# A helical minibinder against glutathione peroxidase

The starting design is a 63-residue minibinder that lays two helices against a site on glutathione peroxidase made mostly of loops.

Target sequence: MTAETTLHDFTATTLTGGDQPLDAYAGQVVLVVNTASQCGLTPQYAGLEELWQTYRDRGFVVLGFPCNQFGGQEPGTEEQIATFCETSYGVTFPMFAKVDVNGRDAHPLFAWLRQEKGGLLGDRIKWNFTKFLVSRDGRVIQRYAPQTAPADLAGDIEAALAAAPETASEAAPDAGSDSTPDA

Starting design: MEERLRELYEKFKEEFEEIYNDFIKAVKKNPSEKTYKYYAFLFYMLISAFIEKLIQIIKEELQ

Here is the predicted structure of the unmutated complex.
Amino acid sequence: MTAETTLHDFTATTLTGGDQPLDAYAGQVVLVVNTASQCGLTPQYAGLEELWQTYRDRGFVVLGFPCNQFGGQEPGTEEQIATFCETSYGVTFPMFAKVDVNGRDAHPLFAWLRQEKGGLLGDRIKWNFTKFLVSRDGRVIQRYAPQTAPADLAGDIEAALAAAPETASEAAPDAGSDSTPDA
Amino acid sequence: MEERLRELYEKFKEEFEEIYNDFIKAVKKNPSEKTYKYYAFLFYMLISAFIEKLIQIIKEELQ
Repeated sequence: MTAETTLHDFTATTLTGGDQPLDAYAGQVVLVVNTASQCGLTPQYAGLEELWQTYRDRGFVVLGFPCNQFGGQEPGTEEQIATFCETSYGVTFPMFAKVDVNGRDAHPLFAWLRQEKGGLLGDRIKWNFTKFLVSRDGRVIQRYAPQTAPADLAGDIEAALAAAPETASEAAPDAGSDSTPDA
Repeated sequence: MEERLRELYEKFKEEFEEIYNDFIKAVKKNPSEKTYKYYAFLFYMLISAFIEKLIQIIKEELQ
């Protein structure tokens, strides 16, 4: 057992079917989001793209993971998802193959994220557009509820980007993260 | 049509029961306006998803 698992220990499959080791994002602040194309919150793609465009040159990335476990709101194929993201919202940040985020078949990344930042009475992800902010060192800083708008994360992203690469403990202020934690 | 509608209902019931059980546990631990608003939002999202899927199935079957 490694002494400390981080984001960089995982691999995820891209929308095109290739394996992407997540250590490719080492040194970047990462926002991991489970997404859906047919949800009332789907317009959050625009806010996520804006975060990506604003912070990408400062060491930030958004990773989108389509998921059909909430209301069946991501039923399409990866090709249909890619087309929707590009044509409807102009998404340019990395998108991955559809995953489960809860249950015995949950992708290992989401099983780990849930363990690192659980909710009020368990770690289950509860709806589409749940968000996890991850430090440059691959440690989970904070979890955000579905209704938390992407723009509301900007303060926490700024703080994470300013943190020393060695630790994120002093860089995780509560300013943006206390609005609607997924408790 | 009937088979599709029953399948939709069973998925809705499963998701509802999960959120409901989490809600009951959360209220027992922290009966606050923040807790109630959070779960009211989740129930609204689930009901909306169910209604949209129901409408979609009916429209497809009537075409």

Helix 2 supplies most of the interface. Its L42, M45 and L46 gather around target W127, while F41 rests on target L41 and Q147. Binder Y38 lies against target K126, A145 and Q147 and hydrogen-bonds to D182. Further along, A49 and K53 meet the target's G71–Q73 loop. From helix 1, E15 reaches target F70 and the G71 backbone, D22 touches target K126, and A26 and K29 lean on target L121.

All structures and binding changes here are computed predictions, not experimental observations. Each step makes replacements in the current lead, the best design so far, and is compared with it.

## Step 1: L42Q

L42Q is predicted to impair binding severely. The leucine sits against target K126 and W127, and with glutamine the complex has no reliable pose. A polar amide is probably a poor partner for the indole ring and the lysine's hydrocarbon stem.

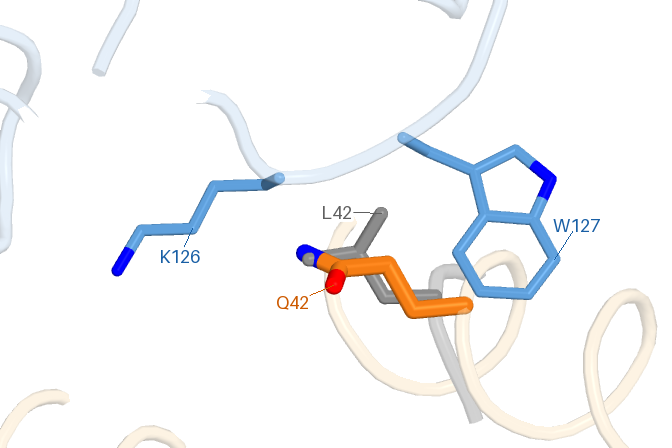
L42Q beside target K126 and W127, with the old side chain gray, the new one orange and target residues blue. The close-ups each come from a single predicted structure, whose polar contacts are dashed; the text goes by what most predictions agree on, which may be fewer bonds.

## Step 2: F41Y

F41Y scores far below the current lead. Binder F41 contacts target L41 and Q147, but the tyrosine variant cannot be placed with confidence. Only a hydroxyl is added, which suggests that this spot lacks the room or the polar partner for it.

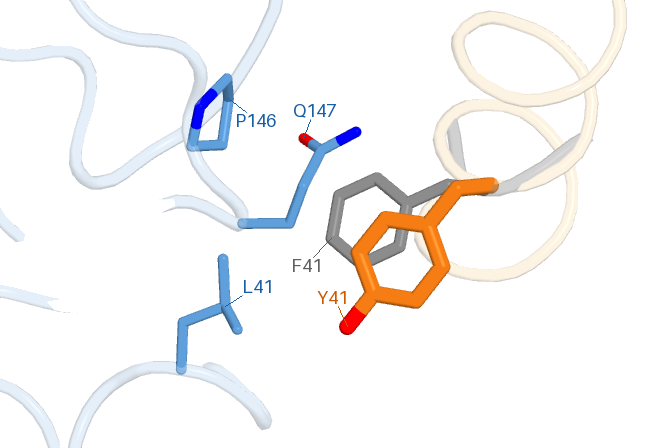
F41Y with target L41, P146 and Q147.

## Step 3: F41Q/L46Y

Together, F41Q/L46Y are expected to reduce affinity sharply, and no dependable pose emerges. Glutamine removes the ring that meets target L41, while tyrosine adds bulk against target W127. Either could be responsible.

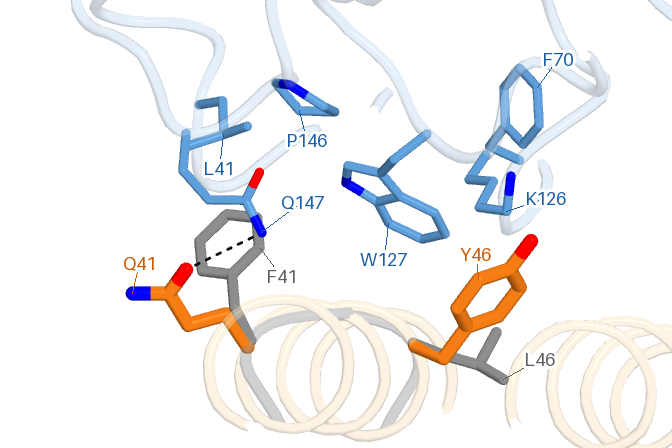
F41Q/L46Y among target L41, F70, K126, W127, P146 and Q147.

## Step 4: K29R/L42M/A49K

K29R/L42M/A49K falls far below the current lead in score. The original residues touch target L121, K126/W127 and Q73, respectively, and the variant's placement is uncertain. A long, charged lysine may not fit where alanine did, but the three effects cannot be separated.

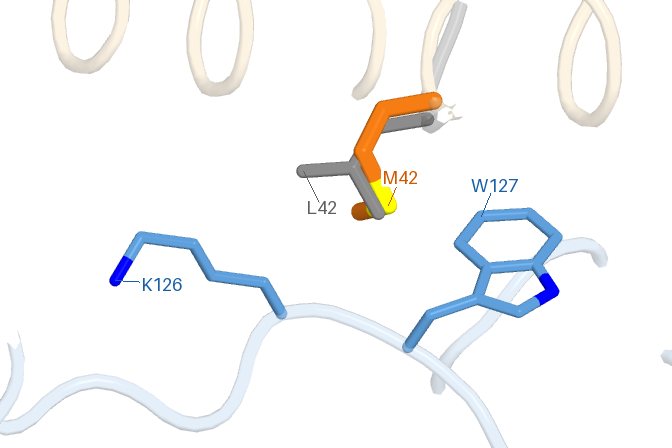
L42M near target K126 and W127, with the variant laid onto the earlier design's pose.

## Step 5: L46V

L46V leaves predicted binding essentially unchanged. Valine keeps the contact with target W127, so a smaller hydrophobic side chain appears sufficient. Elsewhere, binder L42 loses touch with W127 and binder D22 gains a salt bridge to target K126. The replacement is not kept.

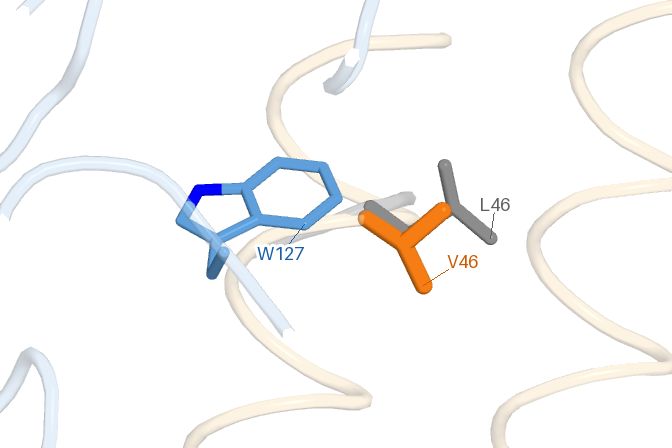
L46V against target W127.

## Step 6: L46S/A49G

L46S/A49G is expected to reduce affinity. Serine still reaches target W127, but glycine only grazes target Q73. Binder K53 loses its hydrogen bond to target Q38, while E15 gains contact with W127. Both replacements remove nonpolar surface, and glycine tends to destabilize helices, so either may contribute.

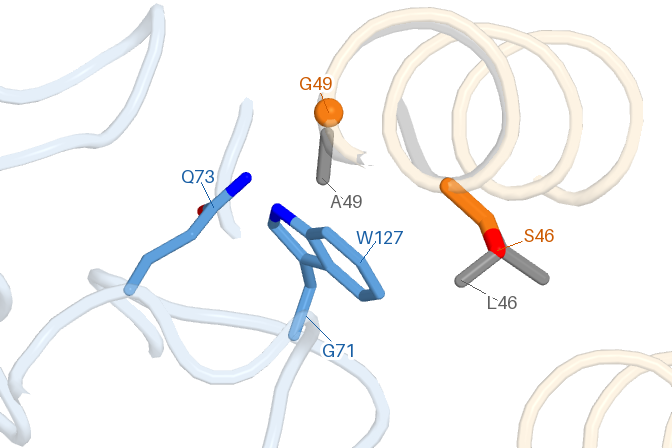
L46S/A49G facing target G71, Q73 and W127.

## Step 7: Y38L

Y38L scores about level with the current lead and is set aside. Leucine gives up tyrosine's packing and its hydrogen bond to target D182, merely brushing target L121 and Q147. Binder F41 picks up target P146, and D22 slips off target K126. The tyrosine's contacts seem dispensable.

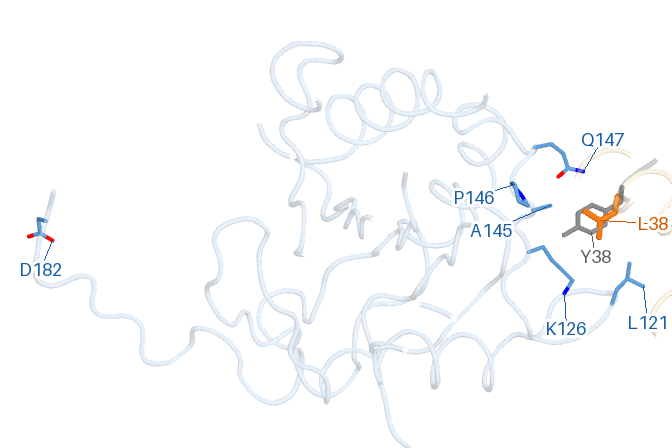
Y38L with target L121, K126, A145, P146, Q147 and D182.

## Step 8: Y38V

With Y38V, expected affinity again hardly moves. Valine trades the tyrosine's contacts for packing against target L121, further evidence that this position needs neither a ring nor a hydroxyl. The starting design remains the current lead.

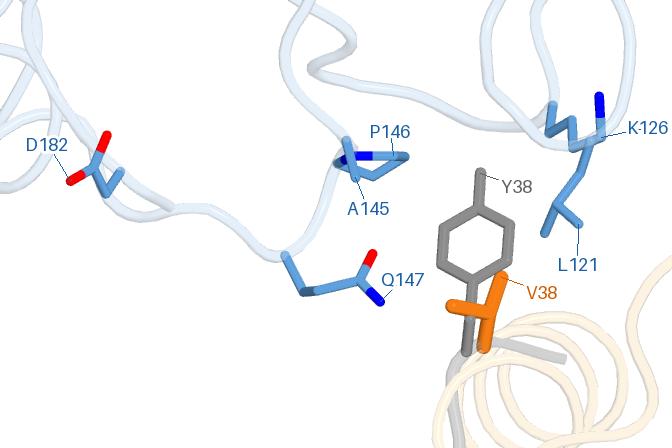
Y38V with target L121, K126, A145, P146, Q147 and D182.

## Step 9: L5F/I19L/F50Y

L5F/I19L/F50Y is predicted to improve binding and becomes the current lead. Position 5 makes no steady target contact before or after, and position 19 loses a faint touch on target W127. Y50 reaches target G71, where phenylalanine had no lasting contact. Binder Y38 shifts from target K126 to P146, and K53 loses its hydrogen bond to target Q38.

The new contact at G71 is a plausible source of the gain, though the other two replacements could act through the binder's own packing.

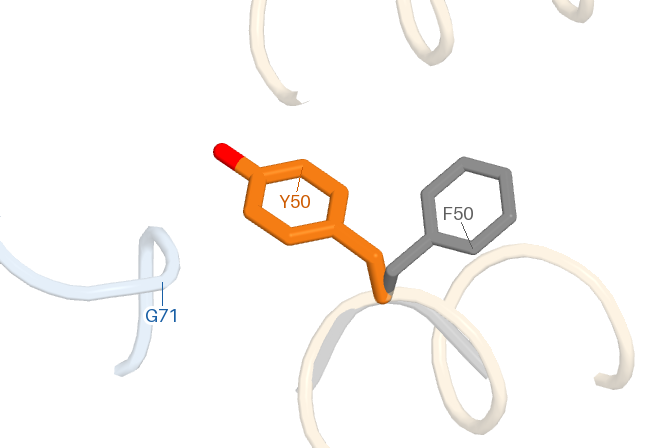
F50Y next to target G71.

## Step 10: E18K/L42M

E18K/L42M is expected to reduce affinity greatly and yields no trustworthy pose. Binder E18 forms a salt bridge with target R124, so lysine would bring like charges together. Methionine replaces the branched leucine at target K126 and W127. Both variants containing L42M fare badly, but neither isolates it.

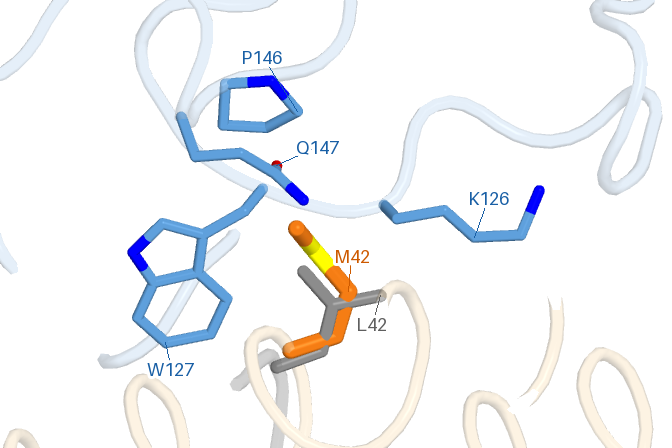
L42M with target K126, W127, P146 and Q147.

## Step 11: A49V

A49V scores far below the current lead. Valine touches the same target residues as alanine: G71, Q73 and W127. However, binder K53 loses its packing and backbone hydrogen bond at target G72 and bonds to the G71 backbone instead, while Y38 regains target K126. The branched side chain may crowd the loop, although these modest shifts do not fully explain so large a drop.

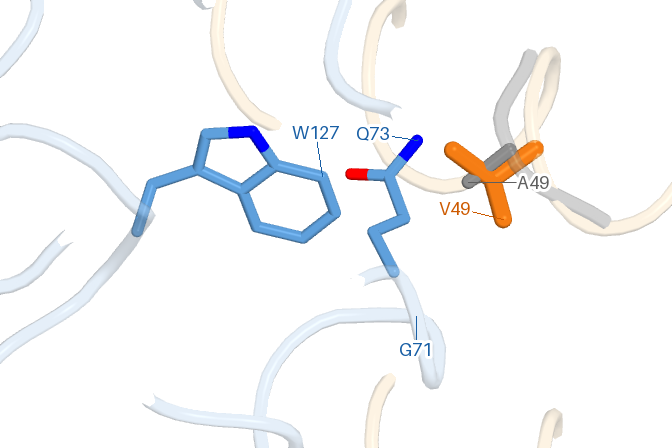
A49V against target G71, Q73 and W127.

## Step 12: Y38N/M45W/L46F

For Y38N/M45W/L46F, the prediction is strongly impaired binding, with no well-defined pose. Asparagine replaces the ring lying along target A145–Q147, and two aromatics replace M45 and L46 beside target W127. Crowding at that tryptophan is plausible, but no single replacement can be blamed.

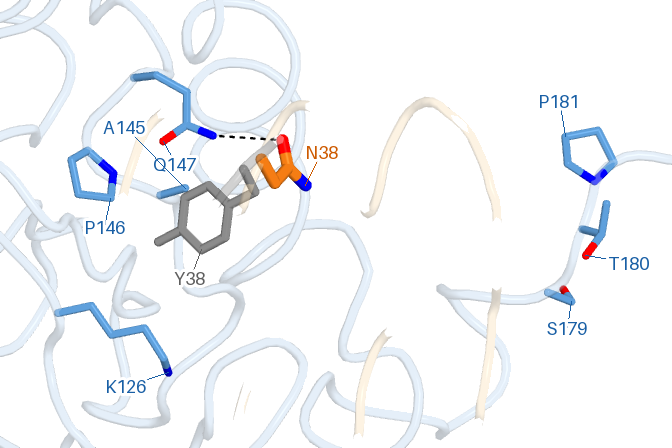
Y38N with target K126, A145, P146, Q147, S179, T180 and P181.

## Step 13: A49F

A49F is expected to reduce affinity drastically. The alanine nestles among target G71, Q73 and W127, whereas the phenylalanine variant finds no convincing placement. Together with the valine result, this points to a space with room for little more than a methyl group.

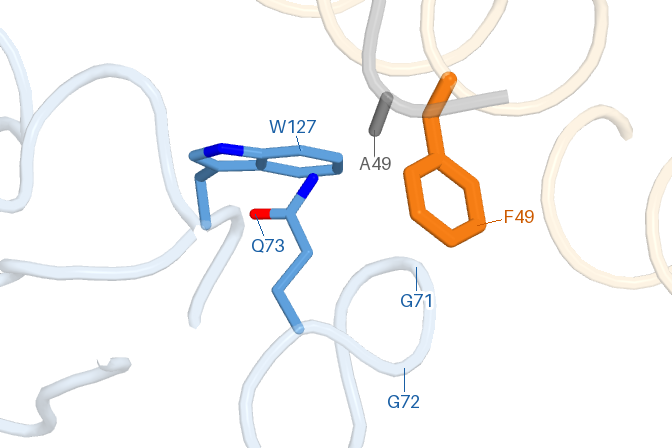
A49F with target G71, G72, Q73 and W127.

## Step 14: E15Q

E15Q scores below the current lead. Glutamine retains the hydrogen bond to the target G71 backbone but loses contact with F70. Binder K29 gains target L121, and Y38 moves from target P146 to K126. The lost packing may matter, and a neutral amide may also suit the backbone less well than a carboxylate.

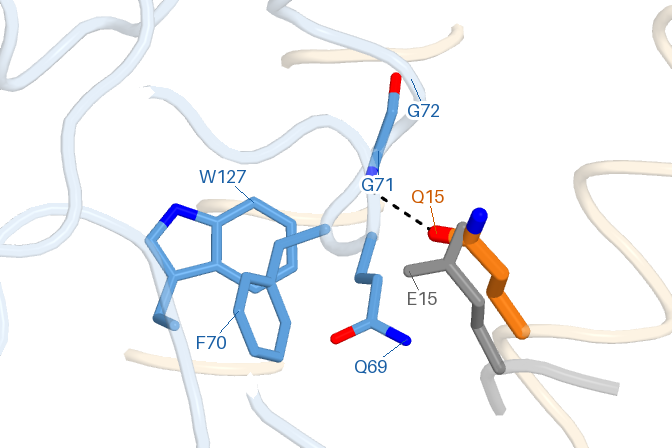
E15Q beside target Q69, F70, G71, G72 and W127.

## Step 15: E18L

E18L is expected to enhance affinity and is carried forward as the current lead. The salt bridge to target R124 gives way to a glancing contact, and binder Y38 loses target P146, so the contacts do not explain the gain. Leucine may favor the helix or cost less to shield from water.

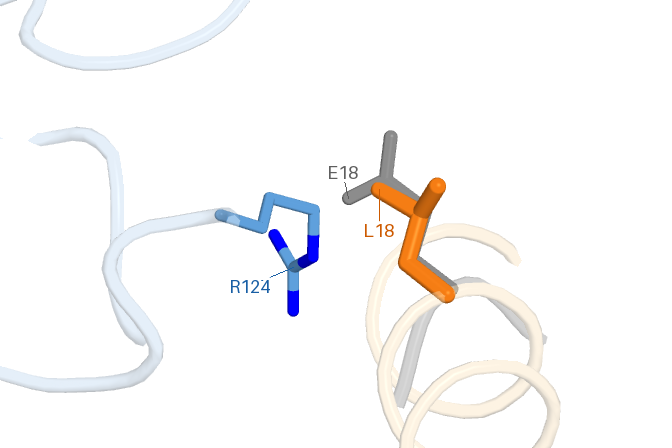
E18L near target R124.

## Step 16: Y38M/Y39F

Y38M/Y39F scores above the current lead and takes its place. Methionine keeps the contacts with target A145 and Q147 and adds L120 and L121. Position 39 leaves target K126 and lightly touches L121. Binder D22 now forms a salt bridge with K126 and L18 settles against target R124, while M45 loses target G40.

A flexible, nonpolar methionine plausibly spans these neighboring loops better than tyrosine, but the gain belongs to the pair.

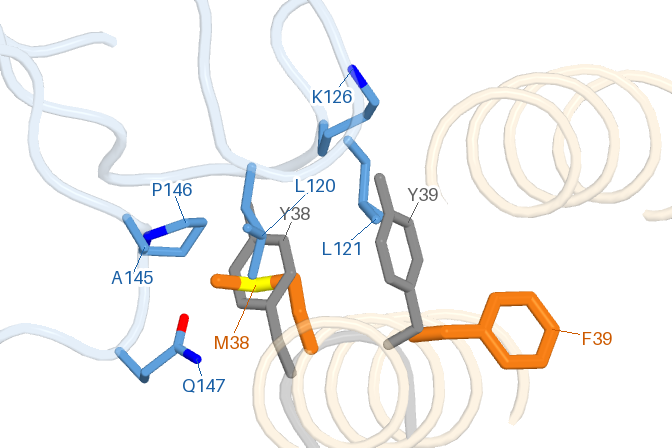
Y38M/Y39F with target L120, L121, K126, A145, P146 and Q147.

## The resulting design

The best design overall carries L5F/E18L/I19L/Y38M/Y39F/F50Y. It scores far above the starting design, and its interface is predicted with confidence.

Final design: MEERFRELYEKFKEEFELLYNDFIKAVKKNPSEKTYKMFAFLFYMLISAYIEKLIQIIKEELQ

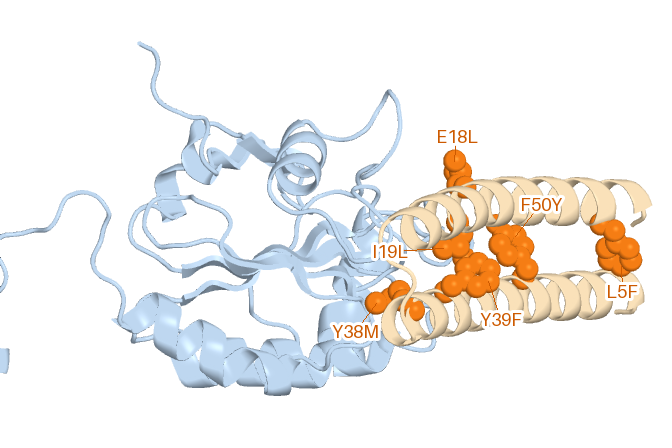
The whole final complex, with the target pale blue, the binder pale orange and side chains that differ from the start as orange spheres.

## What this target wants from a binder

The predictions favor a hydrophobic face on helix 2, with binder L42, M45 and L46 around target W127 and F41 against target L41 and Q147. They favor keeping leucine at 42 and phenylalanine at 41, where even an added hydroxyl is costly. Position 46 tolerates valine. Aromatics at 45 or 46 appear only in poorly scoring combinations and merit caution.

At the target's glycine-rich loop, the predictions favor alanine at binder position 49 and disfavor anything larger. Glutamate is preferred to glutamine at 15, and the best design also meets this loop with Y50 and K53.

The other end of the interface appears more adaptable. Binder position 38 accepts aliphatic side chains, and methionine there, paired with F39, reaches target L120 and L121. Leucine is favored over glutamate at 18, while binder D22 supplies the modelled salt bridges to target R124 and K126.